Biochemist: The target is a two-component system response regulator from Chloroflexota, possibly just one domain of it: MAERLKTILCIDDEPGILDLIELILKREGFNFVGVQGGRGGIAAVREVRPDLVLLDLMMPDVNGWEIYWQMKADVATENIPVIIVTVRAGSMDRVMAQQIAKVDDYVIKPFIPGELVRCIHEVLEQGRTQ

The starting design is a 63-residue minibinder with two helices: SVRERRLRLTRLKRDFHRAIEDLYKRASDEDRELLEDVARLGGEFFRRQEAEIDEAERREAAQ

This is the structural model for those sequences.
Amino acid sequence: MAERLKTILCIDDEPGILDLIELILKREGFNFVGVQGGRGGIAAVREVRPDLVLLDLMMPDVNGWEIYWQMKADVATENIPVIIVTVRAGSMDRVMAQQIAKVDDYVIKPFIPGELVRCIHEVLEQGRTQ
Amino acid sequence: SVRERRLRLTRLKRDFHRAIEDLYKRASDEDRELLEDVARLGGEFFRRQEAEIDEAERREAAQ
């Protein structure tokens, strides 16, 4: 009774962040898909149909809010949980993410690897009830 | 279906505007500028989606 590996897709414009997250998540038994920058983000989400999306809001090419809204407006992606990963803590950005987007969790860069992994597990467990 | 798309978009748009209004009432002047930018981005997104839905409805009506 083996569970299929969960796929985590991360949209972030910093290739070093994508490399780091890939290393962390593959060691934890996740499949990982990295998307550098926002322009291809929604297309990648639709193609990959990941179990969870890590989304950077602060990308220069495409606003992360637009990717979030595109996901929630499409029946194929609306139920995929989203974790916001950002450099700001306790800012209006966090309040806005929680109030406007109703995102599933919020992680501050630079992050502790264990914290990221814990948040992903918690969100994946909660997604079964929503 | 096109009808289901419109219903989802309507709910998402309503929730967005409600959240913006609530945050705006509590925001500092600096935070209000940020909220206005996000409101503009959201408005543009919803207008584009509504236009796509309107076009899809026209195509169905023409069949």

What does the site look like?

Structural biologist: It is mostly helical. The target's W65, W69, M92, V95, M96 and I100 offer nonpolar surface, alongside polar residues such as E66, Q70, E78 and Q99. All structures here are computed, and every effect on binding is a model's judgment of the interface, not a measurement.

Biochemist: What does F45→D do, in the binder's second helix?

Structural biologist: The starting design cannot be placed reliably on the target, so its residues have no known partners. Predicted binding is weaker with this edit. The placement stays uncertain, leaving no contacts to explain why.

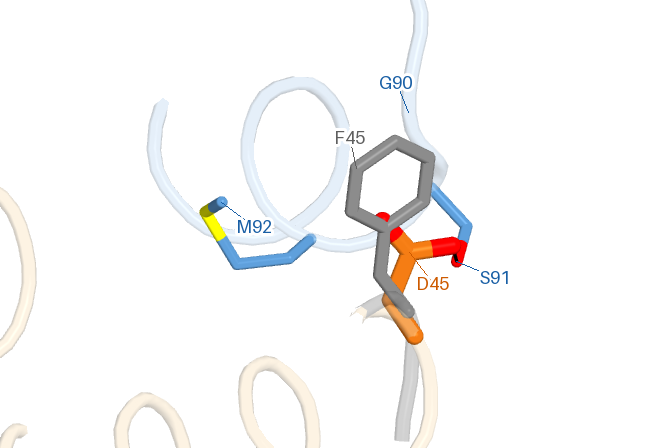
F45→D near target G90, S91 and M92, with the old binder laid onto the new pose, the old side chain gray, the new one orange and target residues blue. In every panel, a dashed line is a polar contact in that particular model; only those that persist from model to model count as bonds in the text.

Biochemist: What about I20→T and L23→W in the first helix, with L41→I in the second?

Structural biologist: Predicted affinity falls relative to the starting design. The pose is still unsettled, and the three effects cannot be separated.

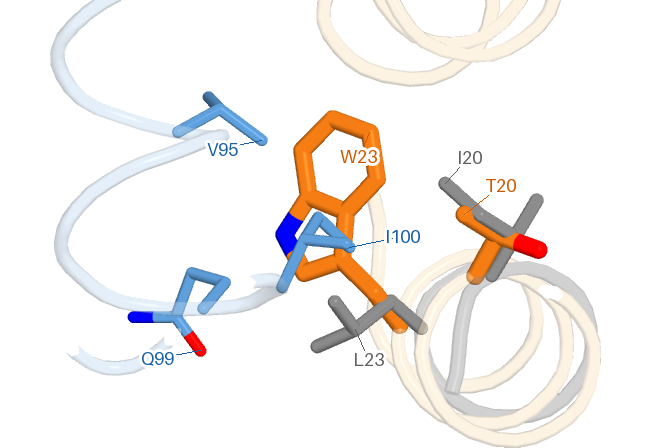
L23→W and I20→T with target V95, Q99 and I100, the old binder laid onto the new pose.

Biochemist: And F16→Y and I20→P in the first helix, with R48→S in the second?

Structural biologist: This candidate is less likely to bind, by the model, and again lacks a reliable pose. Proline tends to disrupt helices, which may contribute.

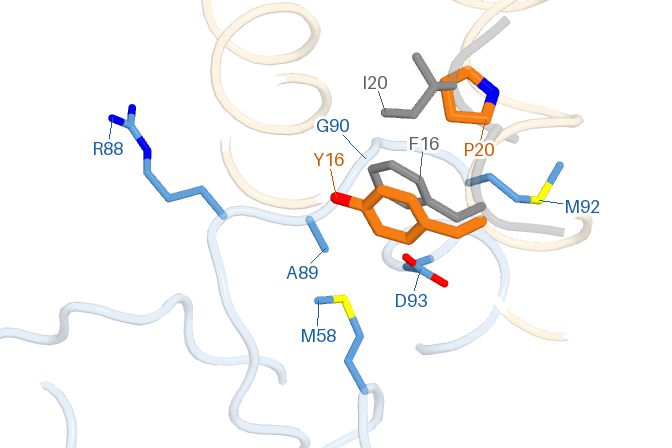
F16→Y and I20→P with target residues including M58, R88 and M92, the old binder laid onto the new pose.

Biochemist: Suppose the loop gets A27→M and the second helix L34→W.

Structural biologist: The pair is computed to be unfavorable. Both add bulk, but without a dependable placement I cannot point to a clash.

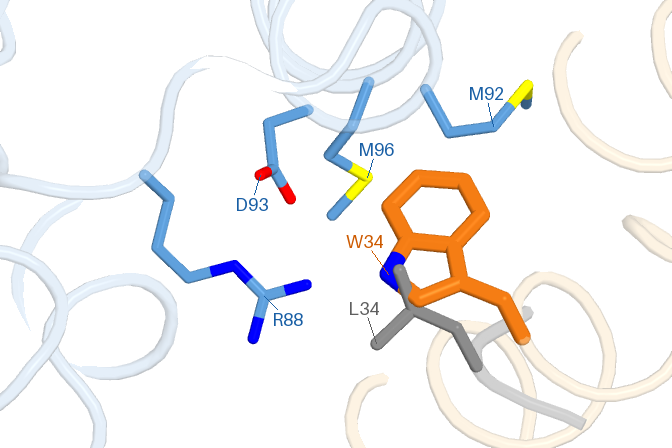
L34→W with target R88, M92, D93 and M96.

Biochemist: How do R8→K and L12→Y in the first helix fare with F45→Y?

Structural biologist: Predicted binding is about unchanged, and the pose remains uncertain. The starting design is still the current lead.

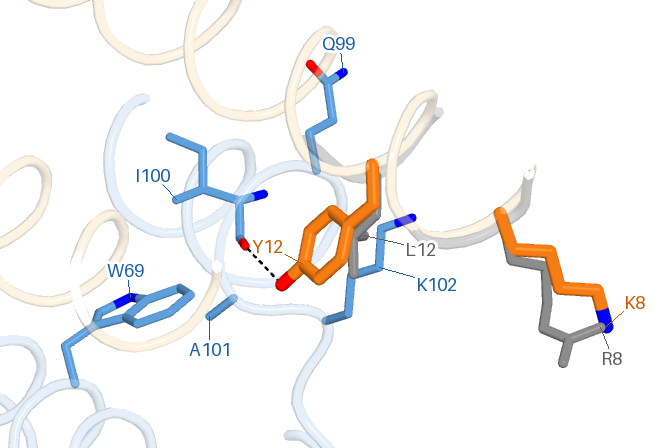
L12→Y and R8→K with target W69 and Q99 through K102, the old binder laid onto the new pose.

Biochemist: What if two leucines become charged, L23→E and L34→R?

Structural biologist: Predicted binding is reduced. Losing nonpolar surface could matter, though there is no trustworthy pose to confirm it.

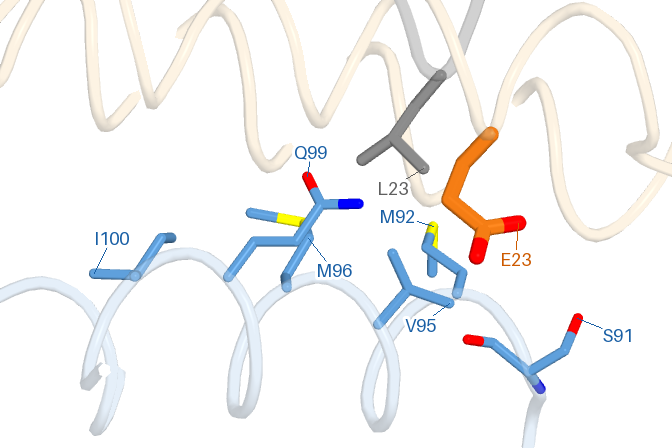
L23→E with target residues including V95, M96, Q99 and I100.

Biochemist: And L34→A by itself?

Structural biologist: Predicted binding is stronger, and this becomes the current lead. The binder now has a defined pose, with A34 just grazing the target's M96. So slight a contact is unlikely to explain the gain. Perhaps the smaller, helix-friendly side chain lets the helix settle against the target.

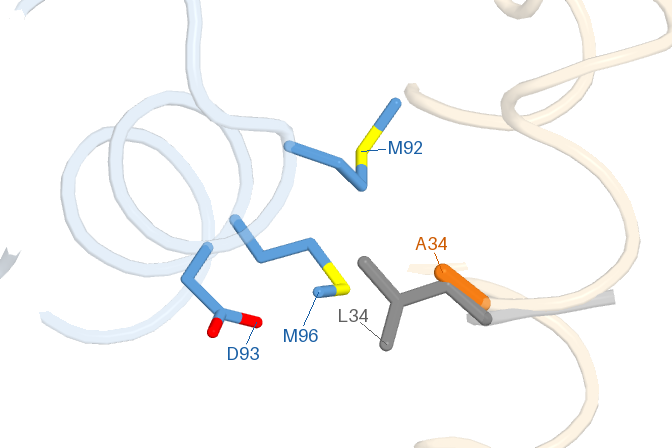
L34→A with target M92, D93 and M96.

Biochemist: On that lead, what does L23→V do?

Structural biologist: The binder's L23 rests against target V95, M96 and Q99. With valine, predicted affinity falls. The pose becomes uncertain again, suggesting that this lead relies on leucine's longer reach.

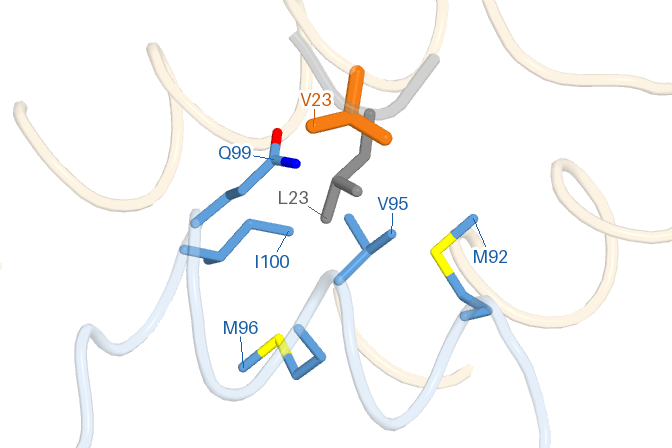
L23→V with target M92, V95, M96, Q99 and I100.

Biochemist: How about I20→V with L35→F?

Structural biologist: The binder's I20 has no consistent partner, while L35 lies against target M96. The combination is computed to be unfavorable. V20 also lacks a partner, and F35 reaches target M92 as well as M96. The contacts don't explain the decline, and touching more of the target is evidently no guarantee.

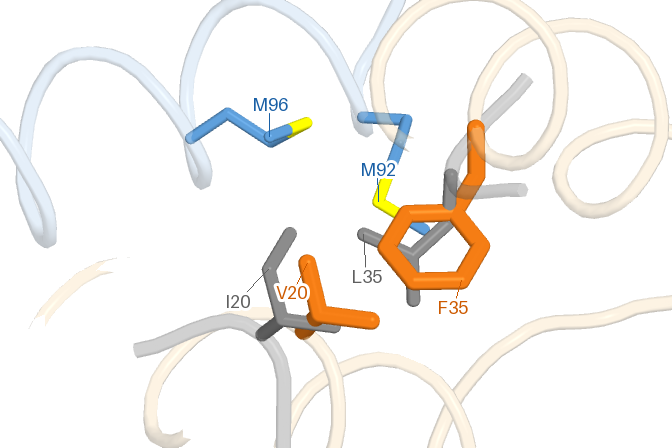
L35→F and I20→V with target M92 and M96.

Biochemist: What happens with G42→M and F45→A?

Structural biologist: In the second helix, G42 brushes target W69, and F45 covers target E66, W69 and Q70. Predicted binding is far weaker, and the pose is no longer reliable. Alanine gives up a broad aromatic contact, while methionine may crowd W69. Either could be responsible.

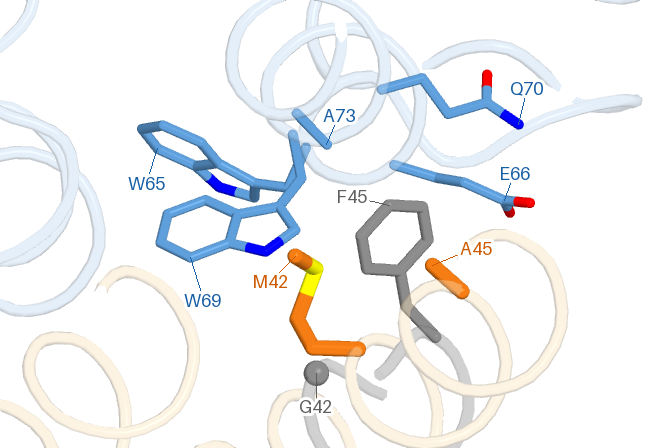
F45→A and G42→M with target W65, E66, W69, Q70 and A73.

Biochemist: And L35→S with G42→Q?

Structural biologist: Those are the leucine against target M96 and the glycine beside target W69. This candidate is much less likely to bind, by the model, and has no settled placement. Serine removes nonpolar surface, and glutamine may need room that isn't there. Both candidates that enlarge G42 fare badly, but each carries another edit.

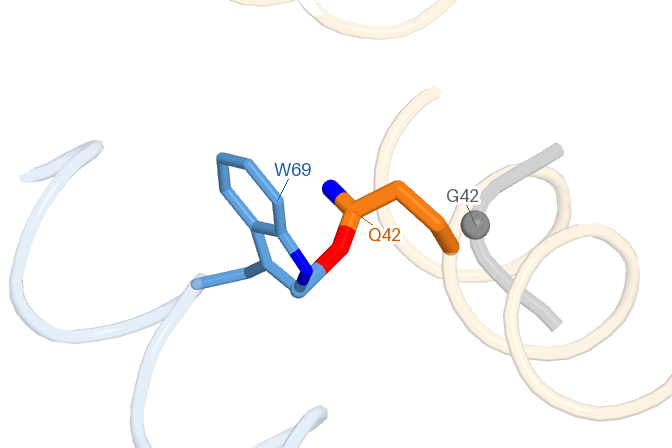
G42→Q with target W69.

Biochemist: What comes of D22→R and V38→F?

Structural biologist: In the first helix, D22 has no steady partner. In the second, V38 touches target W65 and M96. Predicted affinity rises sharply, and both edits join the current lead.

F38 keeps those partners and adds target W69 and I100, while R22 makes no consistent contact in this candidate. The ring plausibly fills a nonpolar space that valine cannot span, though neither edit is tested alone. Elsewhere, binder R8 gains target D74, I20 gains target I100 and L35 gains target M92, while binder L23 leaves target V95 and M96.

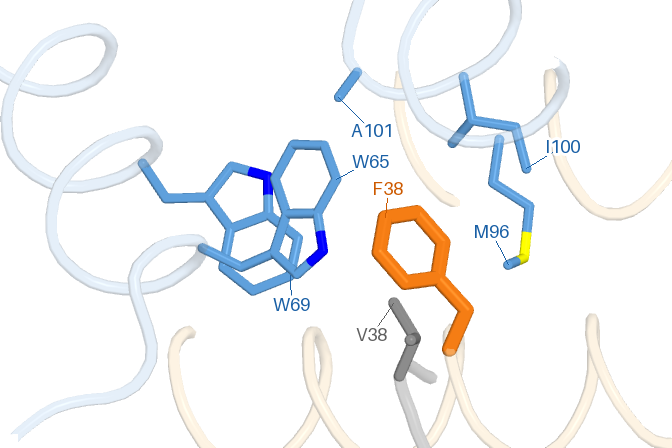
V38→F with target W65, W69, M96, I100 and A101.

Biochemist: What about A19→G, L23→V and D54→S together?

Structural biologist: The binder's A19 and L23 both sit against target I100 here, and D54, in the second helix, has no regular partner. Predicted binding is improved, so all three are carried forward.

G19 only skims I100, V23 touches target V95 and I100, and S54 still has no partner. L23→V alone was unfavorable on an earlier lead, so its effect may depend on its surroundings. With F38 present, smaller side chains might let the first helix sit closer, but the other edits could also be masking a cost.

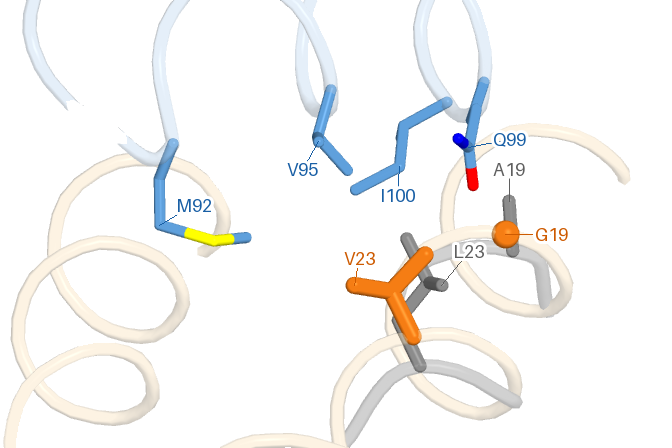
L23→V and A19→G with target M92, V95, Q99 and I100.

Biochemist: What does A34→N do?

Structural biologist: In the current lead, binder A34 leans on target M92. Predicted binding is essentially unchanged, so alanine stays. N34 lightly touches target M92 and M96, suggesting that a compact side chain here need not be nonpolar.

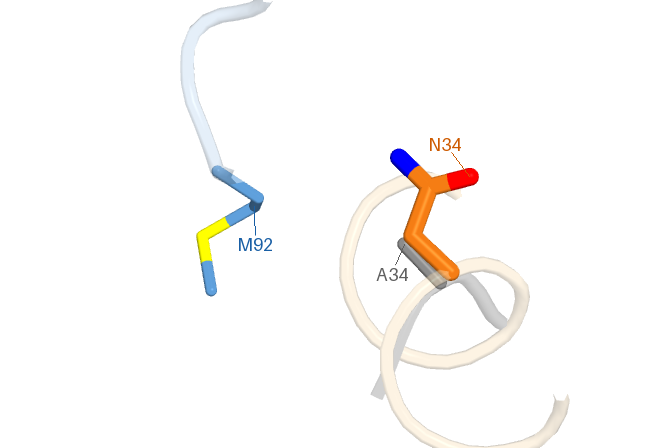
A34→N with target M92.

Biochemist: And L12→K, D31→L and F38→Y?

Structural biologist: Binder L12 contacts target K72 and A73, D31 in the second helix meets target M92, and F38 lies among target W65, W69, M96 and I100. The set is computed to be strongly unfavorable, and the pose becomes uncertain. Tyrosine may bury a hydroxyl in nonpolar surroundings, and lysine could be repelled by K72. Losing the aspartate may matter too.

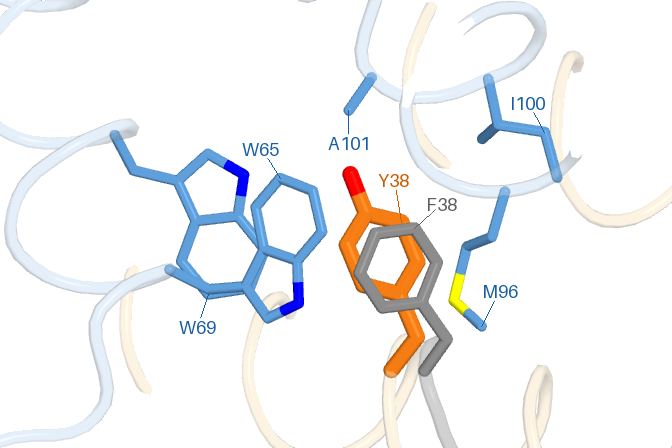
F38→Y with target W65, W69, M96, I100 and A101.

Biochemist: How does R26→K fare?

Structural biologist: R26, late in the binder's first helix, has no lasting target contact. Predicted affinity stays about level, and the lead keeps arginine. Lysine preserves the charge and finds no steady partner either, which probably explains the indifference.

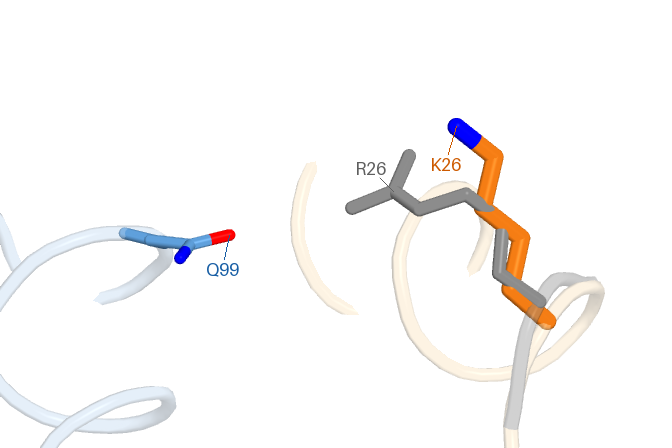
R26→K with target Q99.

Biochemist: What about L9→I with F16→R, both in the first helix?

Structural biologist: L9 grazes target A73, and F16 bridges target W69 and I100. Predicted binding is greatly reduced. I9 sits more fully against A73, while R16 keeps W69 but loses I100. Binder V23 also picks up target M92, and binder R8 loses target D74. I suspect the charge introduced at a nonpolar patch, although the edits aren't separated.

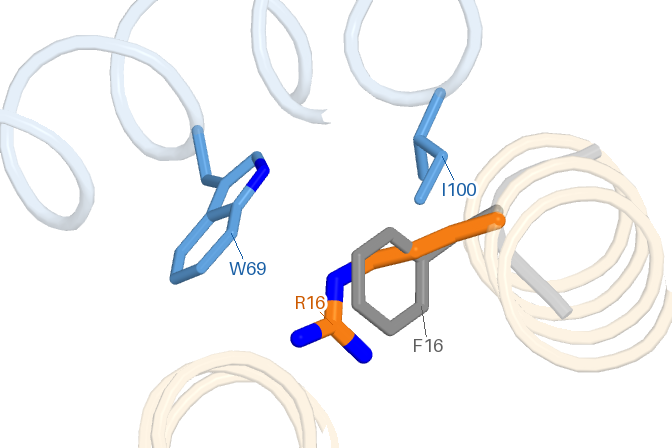
F16→R with target W69 and I100.

Biochemist: And I20→V, L41→F and Q49→E?

Structural biologist: Binder I20 touches target I100, L41 lies along target N63, W65 and W69, and Q49 in the second helix has no steady partner. This candidate is less likely to bind, by the model. V20 and F41 keep the same partners and E49 gains none, so the contacts leave the loss unexplained.

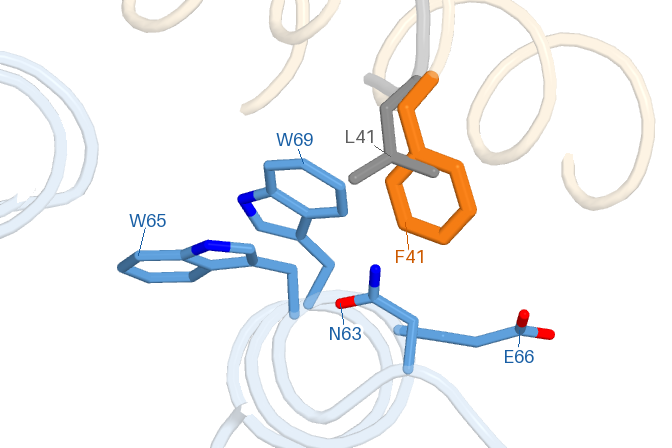
L41→F with target N63, W65, E66 and W69.

Biochemist: What does F45→E do alone?

Structural biologist: Binder F45 still covers target E66, W69 and Q70. With glutamate, predicted binding is weaker. E45 keeps W69 and Q70 but brings a negative charge close to E66, and binder F46 now touches target W69. Repulsion and the lost ring are likely causes, consistent with the earlier decline for aspartate.

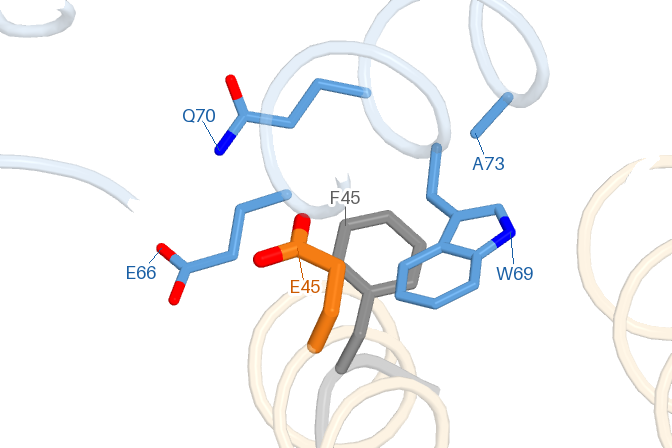
F45→E with target E66, W69, Q70 and A73.

Biochemist: Which design comes out best overall?

Structural biologist: The one carrying A19→G, D22→R, L23→V, L34→A, V38→F and D54→S. Its predicted binding is far stronger than the starting design's, and its interface is confidently modelled.

Its sequence is: SVRERRLRLTRLKRDFHRGIERVYKRASDEDREALEDFARLGGEFFRRQEAEISEAERREAAQ

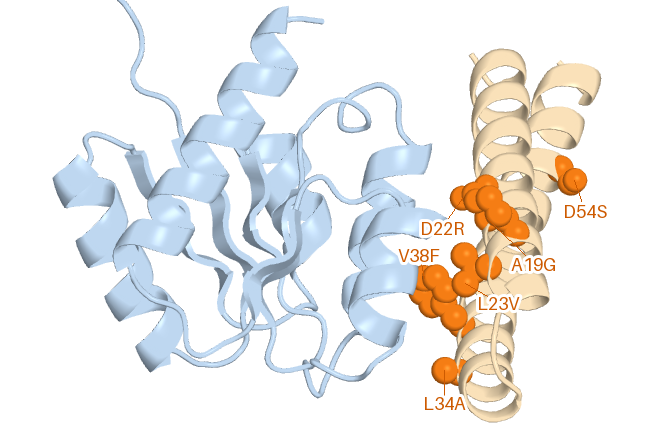
The whole final complex, with the target pale blue, the binder pale orange and side chains that differ from the start as orange spheres.

Biochemist: So what does this target want from a binder?

Structural biologist: The predictions favor a nonpolar core around the target's W65, W69, M96 and I100. Phenylalanines at binder positions 16, 38 and 45 all meet W69, joined by L41. Binder I20 and V23 cover target I100, L35 covers target M92 and M96, and L12 rests on target K72 and A73. Position 34 does best with something compact, such as alanine or asparagine.

At the rim, binder R8 and R48 form modelled salt bridges with target E78 and E66, respectively. In this design, binder R22 hydrogen-bonds to the backbone of target Q99, despite the like charge of target K102 nearby. None of these arginines is tested alone.

The predictions disfavor an acidic side chain at binder position 45. On weaker evidence, from combined edits, they also disfavor charge at 16, a hydroxyl at 35 or 38, and anything bulky in place of G42. They favor side chains sized to their space, with an aromatic ring at 38 but leucine kept at 35 and 41.